Q: The target is a HigA2-like helix-turn-helix domain-containing protein from Paraglaciecola.

Target sequence: MNLSYDNIFDAVSESPEQALLDKKCSDLMIEIHGMLDLKNAPIKTIVQALGLTPEQARKLAKGKTEKFSFYELQTFVERLSPCIK

Starting minibinder: SRFERFARRIERLLSKISSKHFLQFMLAARKALRKIVKALESGDERRAFRILRVLFELARDFYLRNADEDGGGTVKRLIEELADVAESLRRRQ

Co-folded model of the target and the binder:
């Protein structure tokens, strides 16, 4: 069987509204991972870059999007963006 | 229970995914796993099985599209673990 989803979270969410929110948060998390290179970044680097506790930094590095609100993730992206207005 | 061991093994595999090519799948799979655990805790094995099958198909689809990228071996092992559990649940029906 070949599953095809425009939004991958449609496969795992209970409602279209929740799937959209999950997608938005996922996209923000992916942007953060790209800007900080979380694969290689020490936890201390994440802490200093975003002003997080070490525990929050570990959760972020593991991709635990459910531990952060949409607004928190959006703020992190804004802090990391070189074109912050 | 064996479902708790399964959940811990899958979570460990997901936590090893740091390749950006599989990152969106990893985030969706984490949500699916949490829902599977909640369904099992409430005794709703039919719902848990349904979500597990969706997760398996998503993992296979992402792996086939990205097999040569970093992290593919981890996703391949994840697919194998999901298939084993799905077969076990199917036999219980």
């Amino acid at each position: 069987m070949n599953l095809s989803y425009d939004n991958i979270f449609d496969a795992v969410s209970e409602s279209p509204e929740q799937a959209l929110l999950d997608k938005k948060c996922s996209d923000l998390m992916i942007e953060i991972h790209g800007m900080l290179d979380l694969k290689n970044a020490p936890i201390k680097t994440i802490v200093q870059a975003l002003g997080l506790t070490p525990e929050q930094a570990r959760k972020l590095a593991k991709g635990k999007t459910e531990k952060f609100s949409f607004y928190e993730l959006q703020t992190f992206v804004e802090r990391l963006s070189p074109c912050i207005k | 229970s064996r479902f708790e061991r399964f959940a811990r093994r899958i979570e460990r595999l997901l936590s090893k995914i740091s390749s950006k090519h599989f990152l969106q799948f990893m985030l969706a799979a984490r949500k699916a796993l949490r829902k599977i655990v909640k369904a099992l805790e409430s005794g709703d094995e039919r719902r848990a099985f349904r979500i597990l099958r969706v997760l398996f198909e998503l993992a296979r689809d992402f792996y086939l599209r990205n097999a040569d990228e970093d992290g593919g071996g981890t996703v391949k092992r994840l697919i194998e673990e999901l298939a084993d559990v799905a077969e076990s649940l199917r036999r219980r029906q």

A: All structures and outcomes here come from computational predictions assessed at the binding interface, with nothing measured.

Q: What does S15E do in the binder's first helix?

A: S15 has no consistent contact with the target in the starting design. With glutamate there, predicted binding is reduced. The model cannot place this mutant reliably, so there are no contacts to explain the loss, and serine stays.

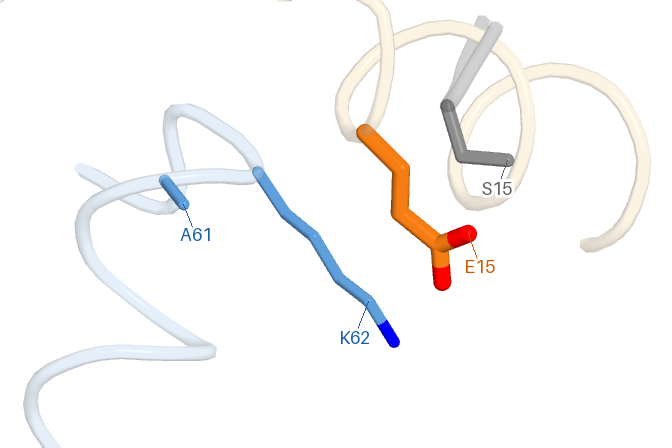
S15E is overlaid on the earlier design's pose near target A61 and K62, with the old side chain gray, the new one orange and target residues blue. In every panel, a dashed line is a polar contact in that particular model; the description keeps to bonds found in a majority of the models.

Q: What about S18V, in the binder loop after that helix?

A: S18 rests against target K39. The mutant is less likely to bind, by the model, and is set aside. Its position on the target is uncertain, which leaves the cause open.

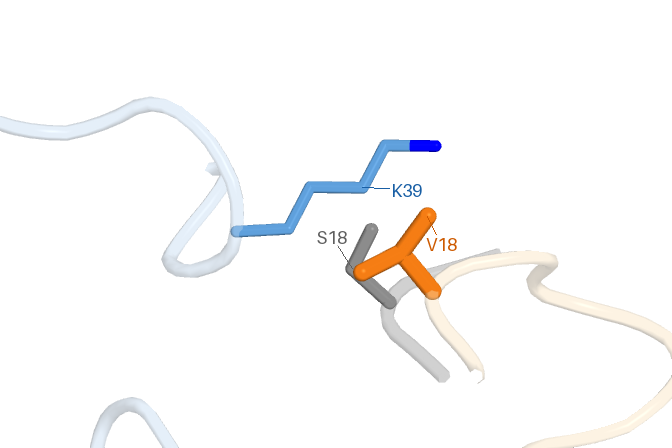
S18V is shown beside target K39.

Q: How does K35Y fare in the binder's second helix?

A: K35 touches target V12 and E14, with a hydrogen bond to the V12 backbone and a salt bridge to E14. Predicted affinity is higher with tyrosine, making this the best design so far.

Y35 lies along target V12, S13 and E14 and hydrogen bonds to D22, while binder K38 takes over the salt bridge to E14. Binder Q24 shifts from target I8 to Y5, and binder L27 and A28 lose touch with target S26 and F9, respectively. The gain plausibly comes from a ring that covers the target loop while its hydroxyl reaches an acidic partner.

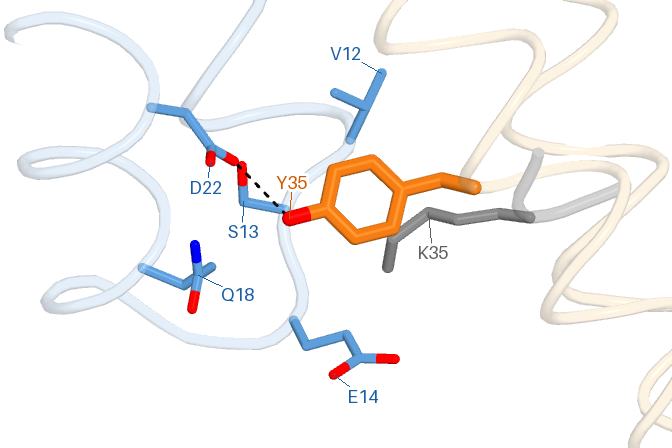
K35Y is shown with target V12, S13, E14, Q18 and D22.

Q: With Y35 carried forward, what happens with L27A?

A: Binder L27, also in the second helix, sits against target M29, I30 and G63. Predicted binding is greatly reduced, and the model finds no dependable placement for the mutant. Alanine is probably too short to fill this largely nonpolar patch, so leucine is retained.

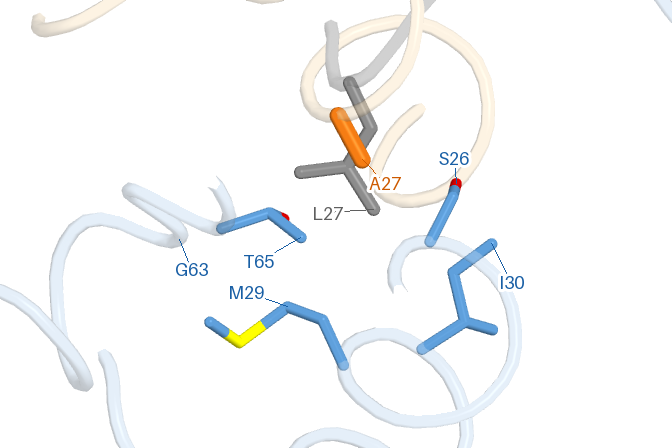
L27A is shown among target S26, M29, I30, G63 and T65.

Q: And R47K, in the binder's third helix?

A: R47 hydrogen bonds to the backbone of target V12 in the best design so far. Lysine gives much lower predicted affinity and is not kept. K47 forms a salt bridge with target E14, but binder K38 loses its own bridge to E14, and binder Q24 loses target Y5. Keeping the positive charge seems insufficient: arginine's longer, branched end may be needed to reach the backbone, while lysine may compete with K38.

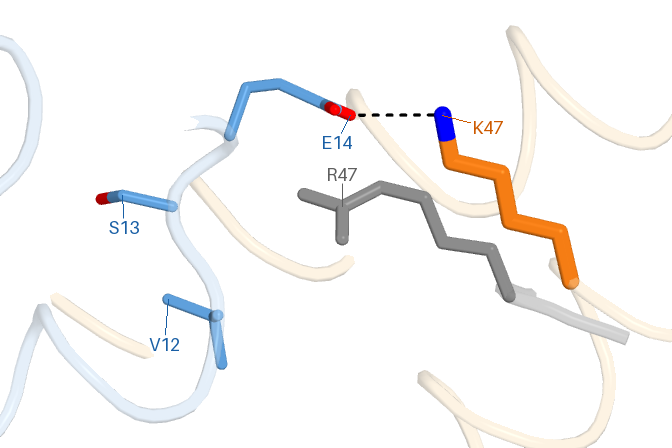
R47K is shown next to target V12, S13 and E14.

Q: What does S18V do now that Y35 is present?

A: Binder S18 only grazes target K39 here. Predicted binding is reduced, so serine remains. Valine grazes K39 too, and binder L27 regains target S26, but binder Q24, V54 and L58 lose target Y5, L3 and S4, respectively. The loop substitution may shift how the binder meets the target's N-terminal segment.

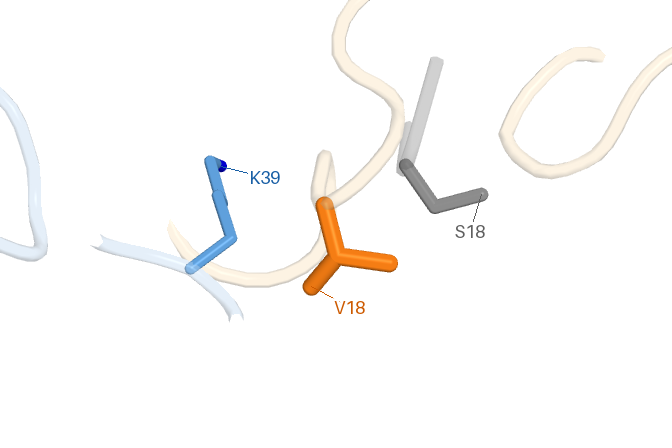
S18V is drawn with target K39.

Q: What comes of K31A in the binder's second helix?

A: K31 touches target F9 and forms a salt bridge with D22. Predicted affinity is about the same with alanine, and the best design so far keeps lysine. A31 still touches F9, while binder R34 forms a bridge to D22 and binder Y35 settles against it. These neighbors may make up for the missing lysine.

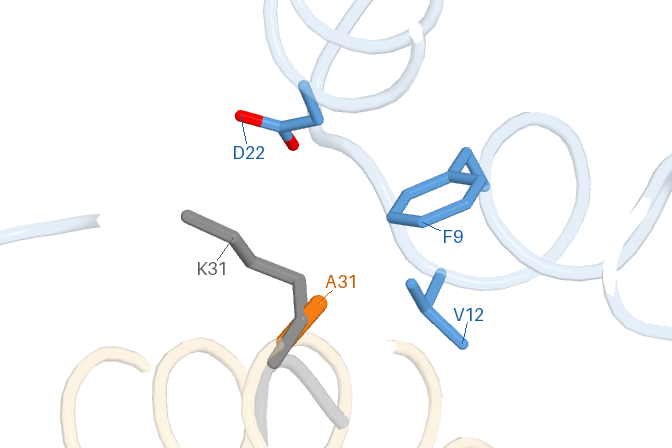
K31A is shown with target F9, V12 and D22.

Q: How about S15H?

A: In the best design so far, the backbone of binder S15 hydrogen bonds to target K39. By the model, the histidine mutant is less likely to bind, and it is dropped. H15 leans on target K62, and the bond to K39 is gone. Binder D61 picks up target L3, but binder Q24, V54 and L58 lose target Y5, L3 and S4. Both larger replacements at position 15 fare worse, suggesting that a small residue fits more easily.

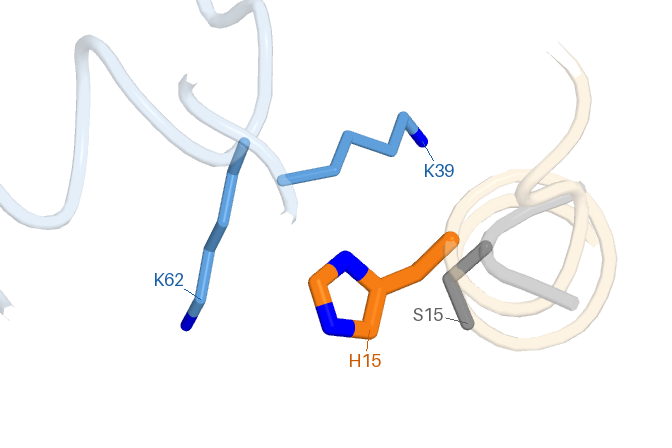
S15H is shown near target K39 and K62.

Q: What is the effect of L58E in the binder's third helix?

A: L58 contacts target L3, S4 and I8. Predicted affinity is lower with glutamate, which is not carried forward. E58 still reaches L3 and S4 but loses I8, and binder V54 loses target V12. A charged carboxylate is probably a poor partner for the nonpolar side chains here.

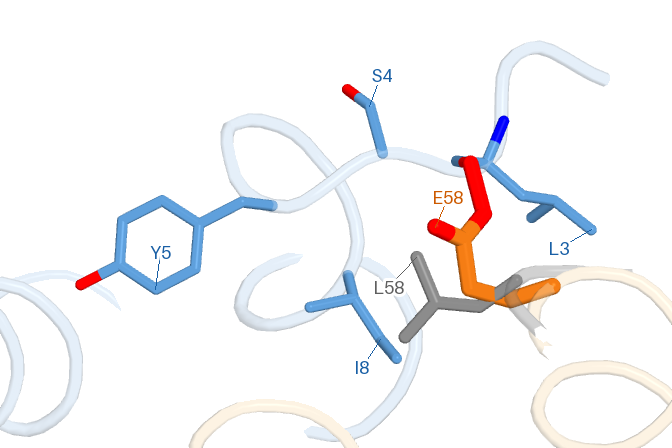
L58E is shown against target L3, S4, Y5 and I8.

Q: What about G72A in the binder's fourth helix?

A: G72 makes no lasting contact with the target. Predicted binding is improved, and this mutant becomes the best design so far. A72 makes no lasting contact either, so the interface does not explain the gain. Alanine favors a helix more than glycine does and may steady the binder's own fold.

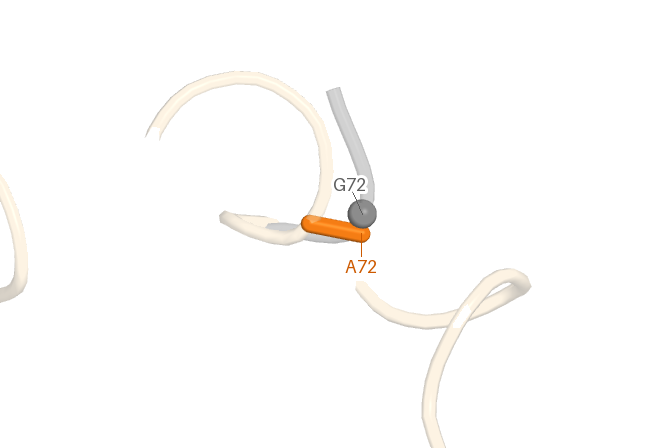
G72A is shown with no target residue close enough to draw.

Q: Building on K35Y+G72A, what does L23V do?

A: Binder L23, in the second helix, nestles against target I30 and H33. The mutant is far less likely to bind, by the model, so leucine stays. No reliable bound arrangement emerges. Valine is also hydrophobic, but it is shorter and branches closer to the backbone, which could cost both reach and helix stability.

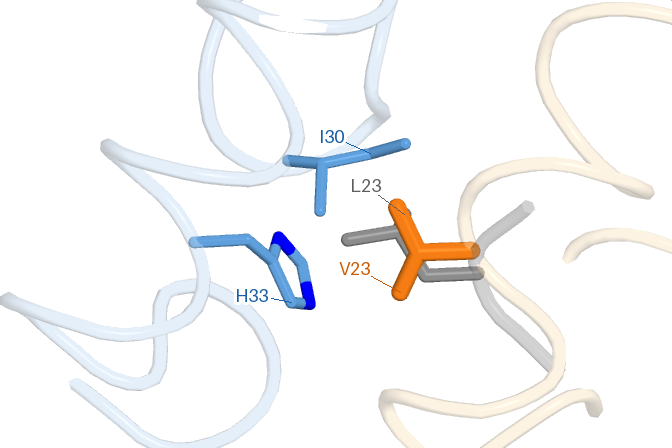
L23V is shown beside target I30 and H33.

Q: And I51A, in the binder's third helix?

A: I51 touches target V12. Predicted affinity is much lower with alanine, and the substitution is discarded. The model cannot settle on a placement for it. Binder A32, Y35, I51 and V54 gather around V12, so shortening the isoleucine probably leaves a gap in that hydrophobic cluster.

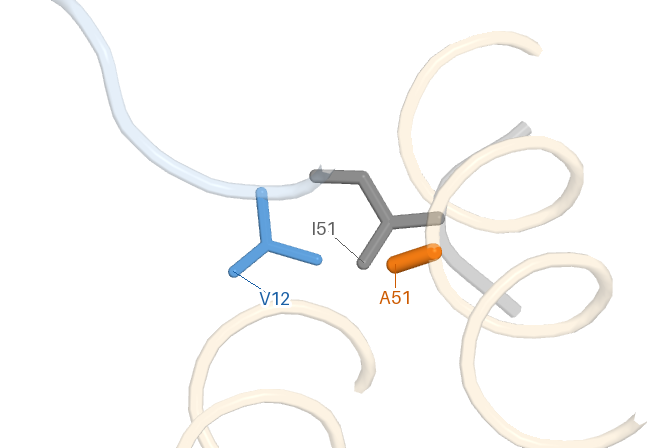
I51A is shown with target V12.

Q: How does R30Y turn out in the binder's second helix?

A: R30 lies against target K64 and forms a salt bridge with E66. Predicted binding is sharply reduced, and arginine is kept. Y30 hydrogen bonds to E66, but the charge pairing and the K64 contact are gone. A neutral hydroxyl appears to be a poor replacement for a positive group beside this glutamate.

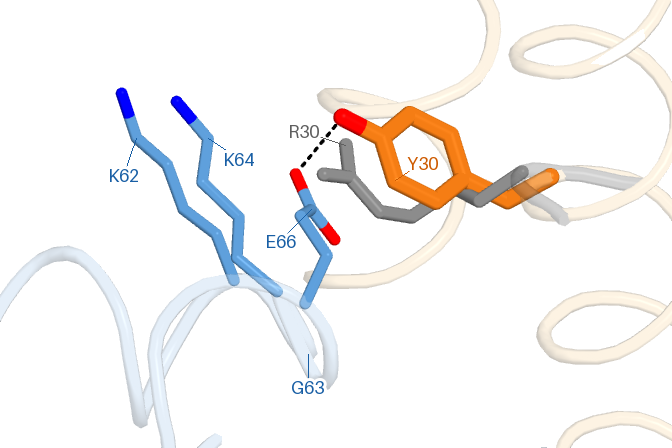
R30Y is shown with target K62, G63, K64 and E66.

Q: What happens with L58Y?

A: Binder L58 still meets target L3, S4 and I8. Tyrosine gives higher predicted affinity, and this is now the best design so far. Y58 keeps those partners and adds target Y5, while binder A28 regains target F9. The ring probably preserves the nonpolar contact that glutamate gives up and covers more of the target's N-terminal segment than leucine can.

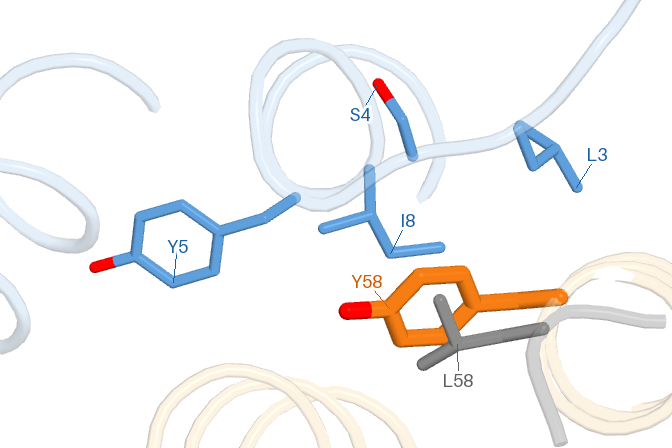
L58Y is shown against target L3, S4, Y5 and I8.

Q: What does K31A do on top of K35Y+L58Y+G72A?

A: Binder K31 again touches target F9 and pairs with D22. Predicted binding is essentially unchanged, so the substitution is not adopted. A31 keeps the F9 contact, and binder V54 gains target I8. No replacement bridge to D22 appears this time, which suggests that the lysine's salt bridge contributes little overall.

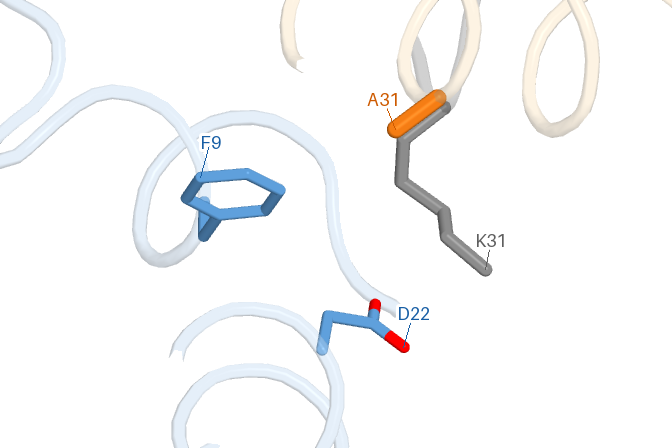
K31A is drawn with target F9 and D22.

Q: And L27A in this same design?

A: Binder L27 remains against target M29, I30 and G63. Predicted affinity is far lower with alanine, and leucine stays. A27 only brushes target S26. Binder K20 loses target I30, and binder R30 and R34 both lose their salt bridges to target E66. The leucine seems to serve as an anchor that also holds nearby charged residues in position.

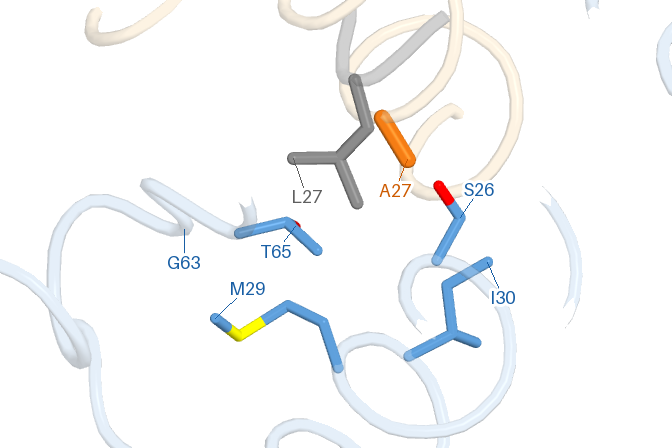
L27A is drawn among target S26, M29, I30, G63 and T65.

Q: How does S18V fare with Y35, Y58 and A72 in place?

A: Binder S18 has only a glancing contact with target K39. The mutant is about as likely to bind, by the model, and the best design so far stands. V18 has no consistent target contact; binder V54 gains target I8, while binder K20 loses target I30. The cost of this substitution apparently depends on the rest of the binder, though the contacts do not clearly show why.

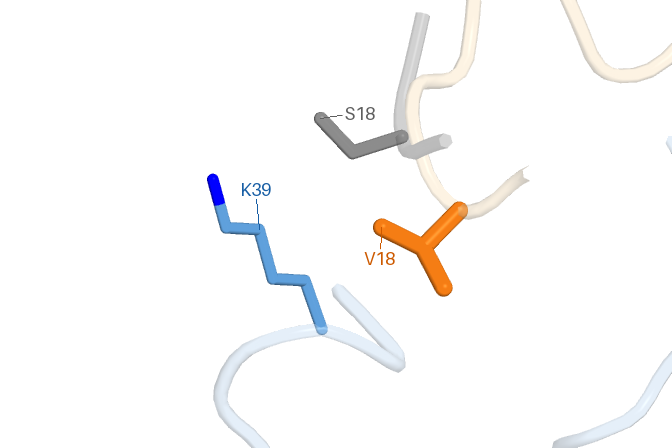
S18V is shown near target K39.

Q: Which design is best overall?

A: It is K35Y+L58Y+G72A. Its predicted binding is greatly improved over the starting design, and its interface is modelled with confidence.

Final sequence: SRFERFARRIERLLSKISSKHFLQFMLAARKALRYIVKALESGDERRAFRILRVLFEYARDFYLRNADEDGAGTVKRLIEELADVAESLRRRQ

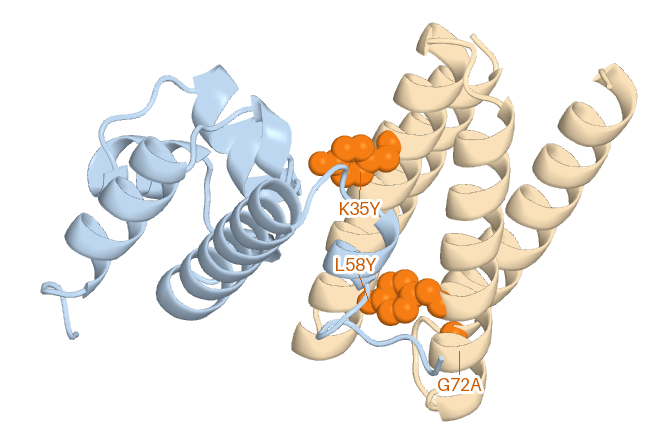
The whole final complex is shown with the target pale blue, the binder pale orange and the side chains of K35Y+L58Y+G72A as orange spheres.

Q: What does this target want from a binder?

A: The predictions favor an interface carried by the binder's second and third helices, with full-sized hydrophobic anchors: L23 against target I30 and H33, L27 against target M29, I30 and G63, and I51 against target V12. They favor tyrosine at binder position 35, covering target V12 to E14 and bonding to D22, and at position 58, covering target L3, S4, Y5 and I8. Arginine is preferred at binder position 30, for target E66, and at 47, for the target V12 backbone. Away from the interface, alanine is preferred to glycine at binder position 72.

Within the binder, the predictions argue against shortening the anchors, placing glutamate at 58, or swapping R30 for tyrosine or R47 for lysine. They also favor leaving serine at 15 and 18, whereas position 31 accepts lysine or alanine about equally. Even a conservative substitution can sharply reduce predicted binding, so a side chain's reach and shape deserve as much attention as its charge or hydrophobicity.